The surface considered here belongs to an Sm domain-containing protein from Candida tenuis and consists mainly of β-strands and their adjoining loops. Substitutions were tried one at a time in a nanobody directed at it, and each variant was compared with the reference, the best design up to that point. All structures and effects on binding were computed, and none was measured.

Target sequence: MAEVATNPSVDVTGKQEEVTISTVLPLEIIDKSIGKVVTVLLTTDKEFTGKLVGFDDFVNVVLEDVTETDSEGNTDGPVKIMLLNGGQIAMISSTED

Starting nanobody: QVQLVESGGGLVQPGGSLRLSCAASGFTFGDYLMNWYRQVPGQGLEWVTSILATGIPFYADSVKGRFTVSRDNPKSTVSLQMNSLKPEDTGVYYCMAQKEYSASDKHWGQGTQVTVSS

Residues are numbered sequentially along each chain, without an antibody numbering scheme. The starting nanobody, the first reference, could not be placed on the target with confidence.

## Variant 1: E100F

E100F replaced an acidic side chain in the binder's CDR3, whose contacts were unknown, with an aromatic ring. Predicted affinity decreased. The binding mode remained uncertain, so no particular interaction could be blamed.

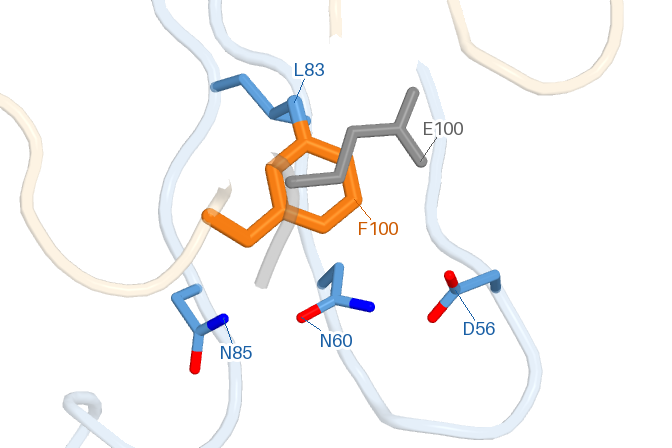
E100F is shown with the old side chain in gray, the new one in orange and target residues Asp56, Asn60, Leu83 and Asn85 in blue. Dashes in these pictures mark polar contacts in a single prediction; the text follows the consensus of the predictions, so the two can differ.

## Variant 2: Y101V

The neighboring CDR3 residue, Tyr101, also had no reliable contacts, and Y101V made it small and β-branched. This variant was a poorer predicted binder. Removing the ring left the position of the nanobody unresolved.

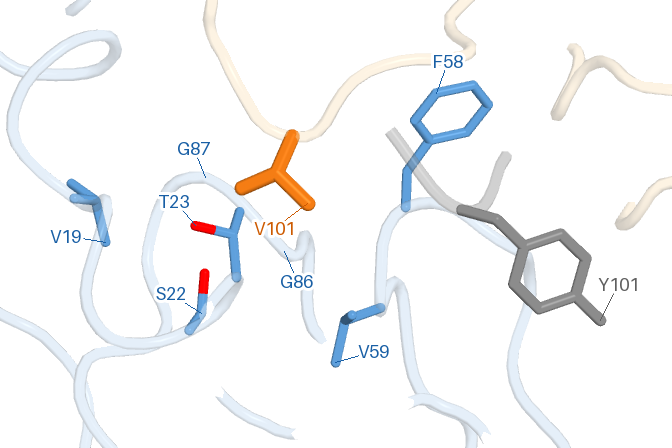
Y101V is shown with target residues including Phe58, Val59, Gly86 and Gly87.

## Variant 3: I56V

In CDR2, I56V removed one carbon from a side chain with no established partner. Computed binding stayed about level. Val56 made no persistent contact with the target, which may explain why the trimming mattered little.

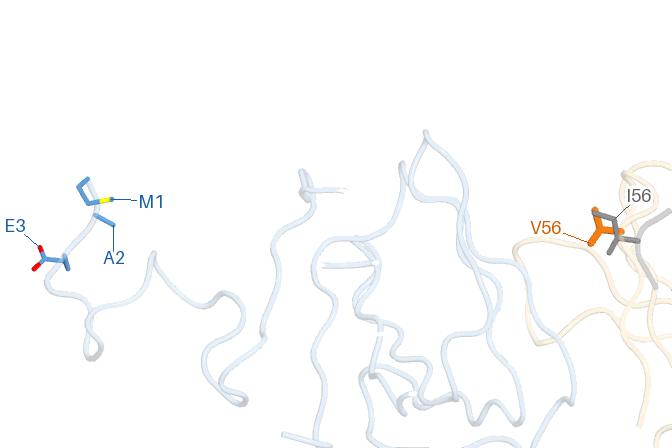
I56V is shown with target residues Met1, Ala2 and Glu3.

## Variant 4: E100D

E100D shortened the binder's Glu100, still without known contacts, while keeping its negative charge. The variant was predicted to bind worse and had no dependable orientation. Charge alone was apparently not enough to stand in for glutamate.

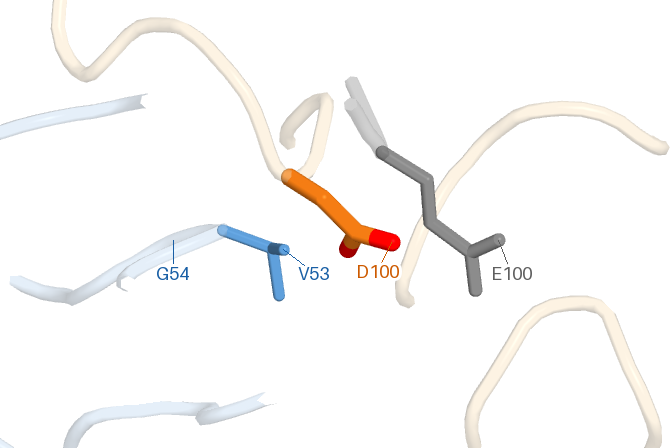
E100D is shown with target residues Val53 and Gly54.

## Variant 5: F58M

F58M exchanged a rigid CDR2 ring, whose partners were undefined, for a flexible hydrophobic chain. Predicted affinity was lower. The ring's shape may have mattered, although the modelled complex was too uncertain to show how.

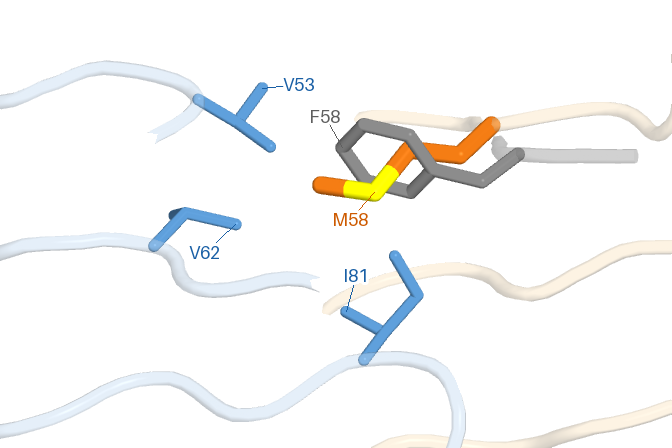
F58M is shown with target residues Val53, Val62 and Ile81.

## Variant 6: K99I

Lys99 in CDR3 had no assigned contacts, and K99I replaced its positive charge with a branched hydrocarbon. Predicted affinity was essentially unchanged. Ile99 did not engage the target consistently, so its added hydrophobicity probably went unused.

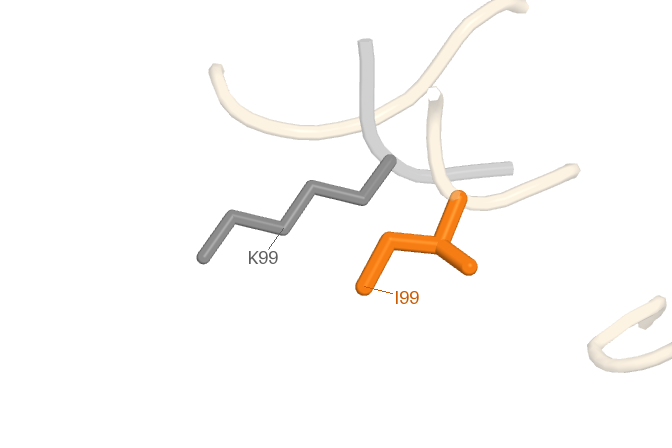
K99I is shown with no target residue close enough to be drawn.

## Variant 7: L33P

L33P put proline into CDR1 in place of a leucine whose contacts were unresolved. Computed binding went down, and no trustworthy complex emerged. Proline restricts the backbone and lacks an amide hydrogen, either of which could have disturbed the nanobody locally.

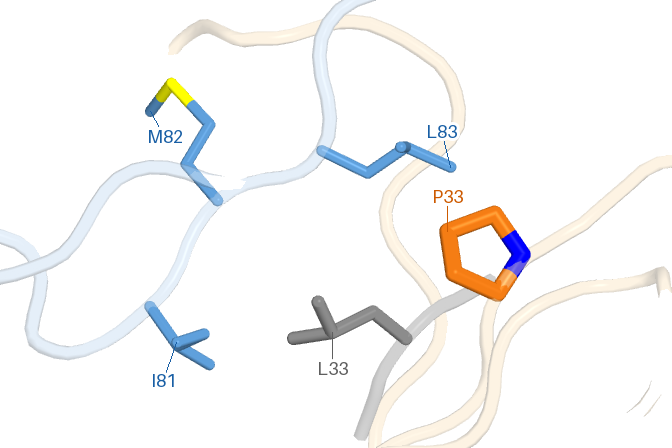
L33P is shown with target residues Ile81, Met82 and Leu83.

## Variant 8: Y101F

Y101F removed only the hydroxyl from the binder's Tyr101, which had no defined partner. The variant was predicted to bind about as well as the reference. Its placement was still doubtful, and the hydroxyl seemed to have contributed little.

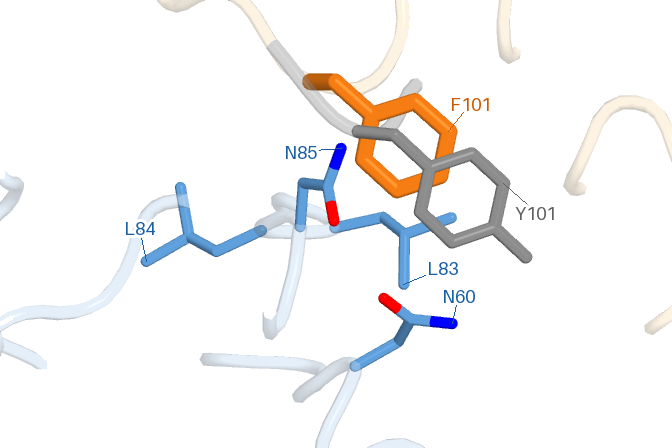
Y101F is shown with target residues Asn60, Leu83, Leu84 and Asn85.

## Variant 9: Y101N

Y101N replaced the same tyrosine with a short polar amide. Predicted affinity increased, and the variant became the reference.

The nanobody now had a defined binding mode. Asn101 lay against target Leu42, formed a main-chain hydrogen bond with the backbone of target Leu83, and also hydrogen-bonded to the backbone of target Asn85. Since neither valine nor phenylalanine had helped, the likely advantage was a compact side chain able to pair with exposed backbone groups.

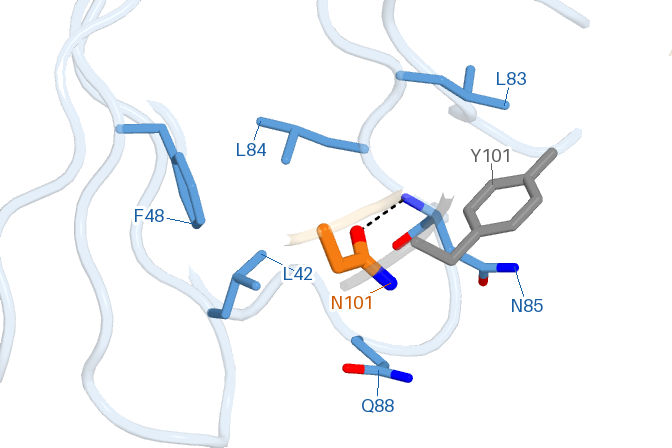
Y101N is shown with target residues including Leu42, Leu83, Asn85 and Gln88.

## Variant 10: F58Y

In the Y101N reference, the binder's Phe58 rested on target Val53, Val62 and Ile81. F58Y added a hydroxyl to its ring. Computed binding hardly moved.

Tyr58 kept Val62 and Ile81 but lost Val53, while the binder's Asn101 picked up target Leu84. The retained ring probably preserved the packing that mattered.

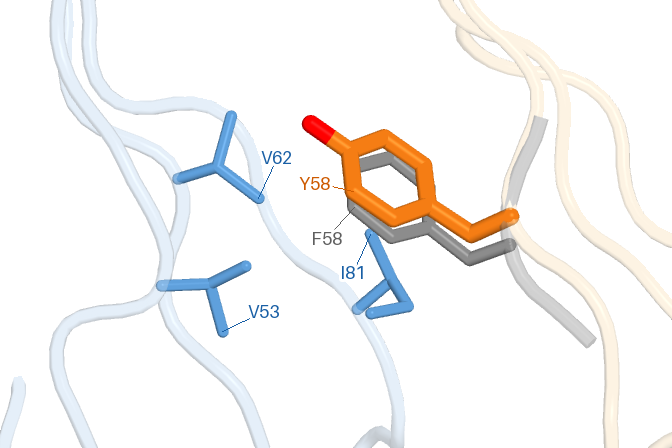
F58Y is shown with target residues Val53, Val62 and Ile81.

## Variant 11: L33Y

L33Y introduced a large aromatic residue into CDR1, where Leu33 had touched target Ile81. The result was a poorer predicted binder.

Tyr33 lay against target Leu83 and hydrogen-bonded to its backbone. The binder's Leu52 also reached Leu83, and its Glu100 hydrogen-bonded to target Asn85. However, target Ile81 lost both its packing with binder Phe58 and its backbone hydrogen bond with binder Gln98. The bulky ring probably shifted the interface at a cost that the new contacts did not repay.

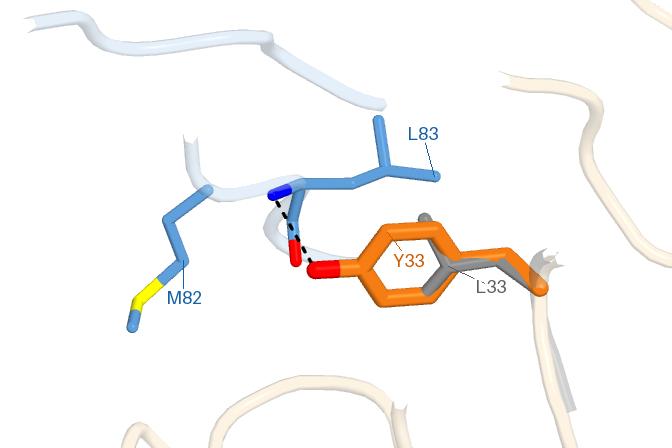
L33Y is shown with target residues Met82 and Leu83.

## Variant 12: K106R

Lys106 in CDR3 only grazed target Asp76 and Val79. K106R kept the positive charge on a longer side chain. Predicted affinity was similar, and the Y101N reference stood.

Arg106 formed a salt bridge with Asp76 and leaned on Val79, and binder Asn101 again reached target Leu84. An exposed ion pair competes with water, which may be why it brought no net gain.

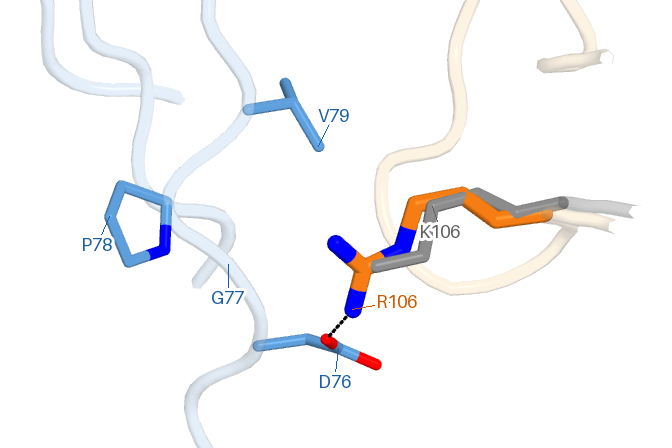
K106R is shown with target residues Asp76, Gly77, Pro78 and Val79.

## Variant 13: P57G

P57G loosened the CDR2 backbone at a proline that had no lasting contact with the target. The variant was a comparable predicted binder. Gly57 was likewise unengaged, suggesting a tolerant position. Binder Asn101 touched target Leu84 once more, without evident benefit.

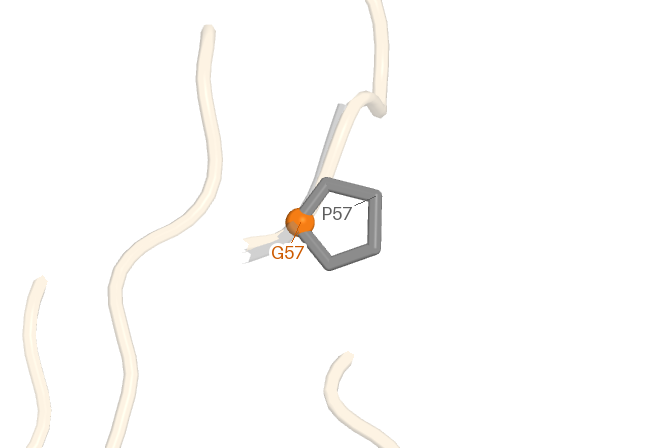
P57G is shown with no target residue near enough to be drawn.

## Variant 14: F58K

F58K substituted lysine for the binder ring that covered target Val53, Val62 and Ile81. Predicted affinity decreased sharply, and the nanobody could no longer be positioned reliably.

A charged, flexible chain is a poor match for such a hydrophobic patch. Together with the earlier methionine and tyrosine results, this suggested a preference for an aromatic ring.

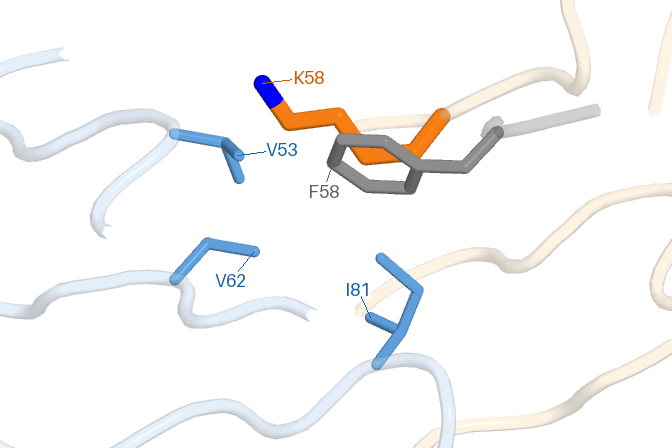
F58K is shown with target residues Val53, Val62 and Ile81.

## Variant 15: Q98I

Gln98 in CDR3 contacted target Val79 and hydrogen-bonded to the backbone of target Ile81. Q98I made it branched and nonpolar. Computed binding stayed about the same, so the substitution was not kept.

Ile98 gave up the hydrogen bond but touched both Val79 and target Met82. Binder Glu100 gained packing and a hydrogen bond with target Asn85, binder Asn101 reached target Leu84, and binder Ala103 left target Asp76. These gains and losses apparently balanced.

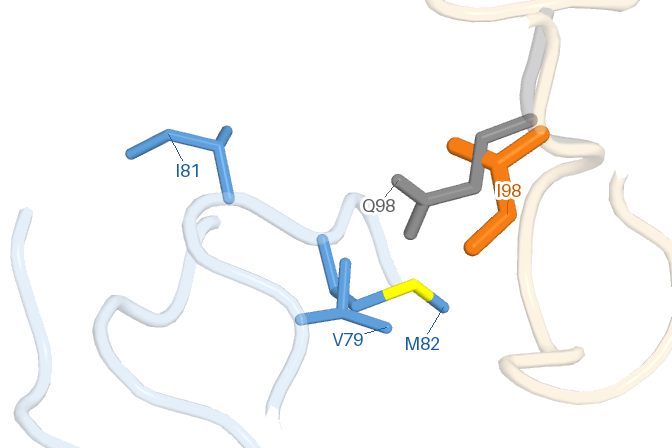
Q98I is shown with target residues Val79, Ile81 and Met82.

## Variant 16: K106Y

K106Y placed a neutral aromatic residue where the binder's lysine brushed target Asp76 and Val79. The variant was predicted to bind worse, and its orientation became uncertain. Because arginine had been tolerated, a positive charge near Asp76 probably helped, although the ring's bulk could also have interfered.

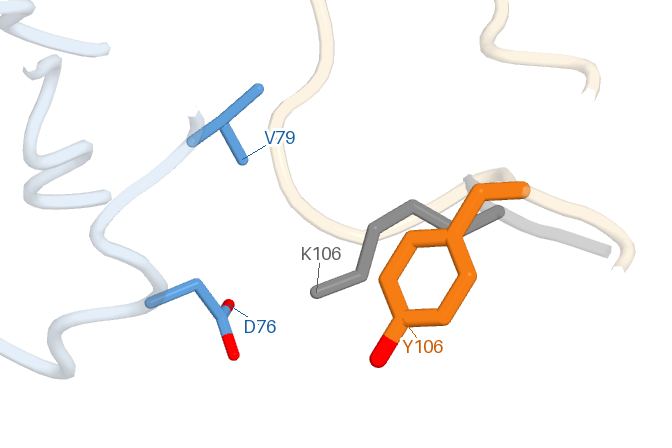
K106Y is shown with target residues Asp76 and Val79.

## Variant 17: L33I

L33I moved the branch point of the binder's Leu33, which touched target Ile81, closer to the backbone. Computed binding went up, and Y101N/L33I became the reference.

Ile33 rested against target Met82 and Leu83 instead. Leucine and isoleucine are the same size, so the gain probably came from shape. Isoleucine seemed to fit this strand without the bulk of tyrosine or the backbone constraint of proline.

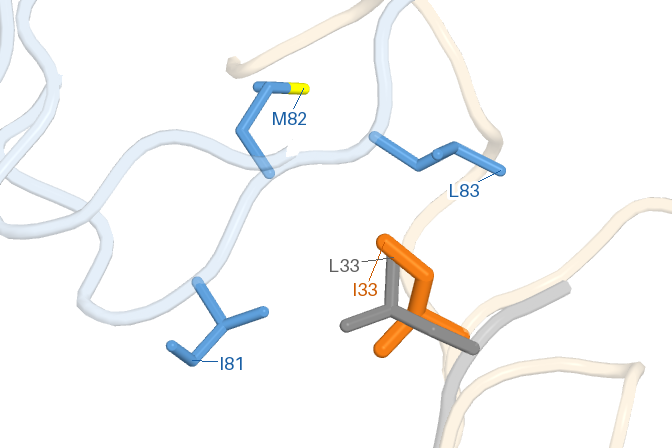
L33I is shown with target residues Ile81, Met82 and Leu83.

## Variant 18: Q98V

Q98V put a small branched residue in place of the binder's Gln98, which still touched target Val79 and hydrogen-bonded to the backbone of target Ile81. Predicted affinity was much higher, making Y101N/L33I/Q98V the reference.

Val98 contacted target Val79 and Met82, while the hydrogen bond and the contact between binder Ala103 and target Asp76 were lost. Isoleucine had reached the same partners without benefit, so the contacts alone did not explain the gain. The smaller valine may have fitted more snugly, or it may have profited from Ile33, which also touched Met82 and was absent when Q98I was tried.

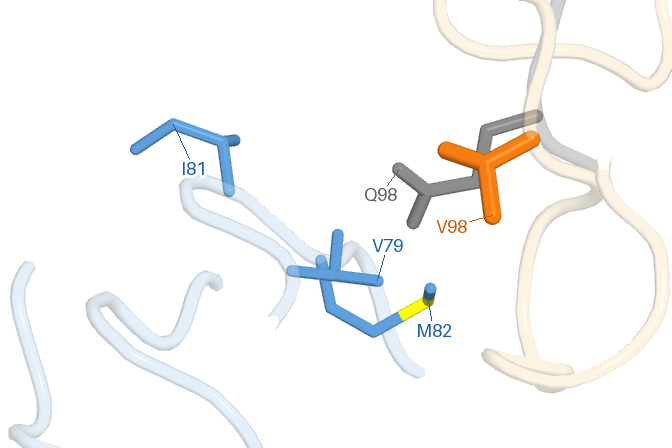
Q98V is shown with target residues Val79, Ile81 and Met82.

## Variant 19: F58Y

F58Y was applied to the new reference, in which the binder's Phe58 lay on target Val62 and Ile81. Predicted affinity showed no clear change, and phenylalanine was retained. Tyr58 kept the same partners, again suggesting that the ring did the work and the hydroxyl added little.

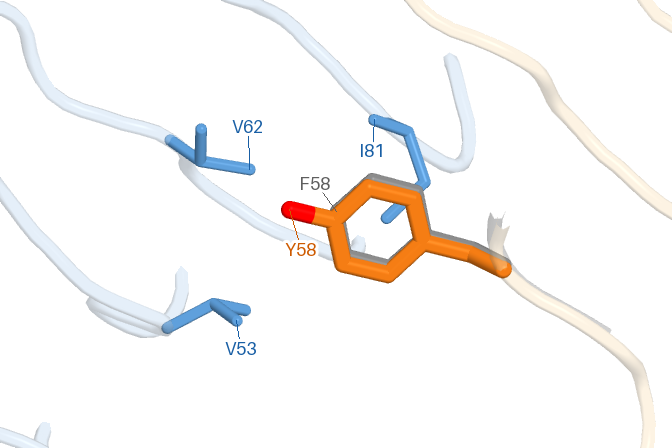
F58Y is shown beside target residues Val53, Val62 and Ile81.

## What the target asked of a binder

The best design overall was L33I/Q98V/Y101N, a far better predicted binder than the starting nanobody, with a confidently modelled interface.

Final nanobody: QVQLVESGGGLVQPGGSLRLSCAASGFTFGDYIMNWYRQVPGQGLEWVTSILATGIPFYADSVKGRFTVSRDNPKSTVSLQMNSLKPEDTGVYYCMAVKENSASDKHWGQGTQVTVSS

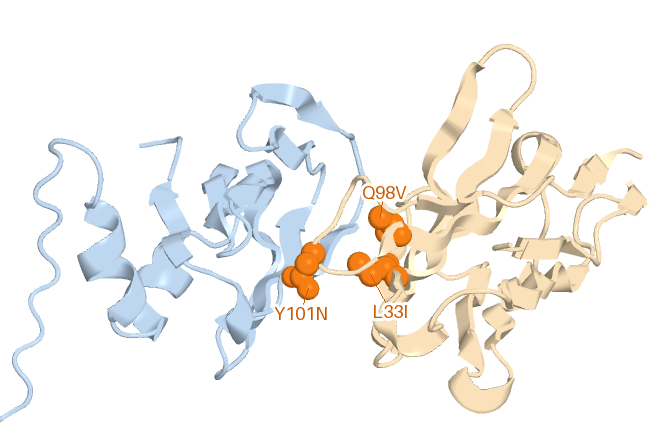
The final complex is shown with the target in pale blue, the binder in pale orange and the side chains that differ from the start as orange spheres.

The interface centered on the largely hydrophobic target stretch from Val79 to Leu83. Binder Val98 covered Val79 and Met82, Ile33 covered Met82 and Leu83, and Phe58 covered Ile81 and Val62. The binder's Trp47, Ser50 and Glu100 added contacts with Lys80, Ile81 and Leu83, respectively.

Polar interactions flanked this core. Binder Asn101 hydrogen-bonded to the backbones of target Leu83 and Asn85 and touched Leu42 and Gln88. The backbones of binder Ala103 and Ser104 hydrogen-bonded to target Glu68, and binder Lys106 formed a salt bridge with target Asp76.

The predictions favored compact, β-branched hydrophobic residues at binder positions 33 (isoleucine) and 98 (valine), an aromatic ring at 58, asparagine at 101 and a positive charge at 106. Positions 56, 57 and 99 were indifferent to the substitutions tried. The predictions disfavored lysine at 58 most strongly, and also proline or tyrosine at 33 and tyrosine at 106. Methionine at 58, valine at 101 and phenylalanine or aspartate at 100 were disfavored too, though these were tried only before the binding mode was defined.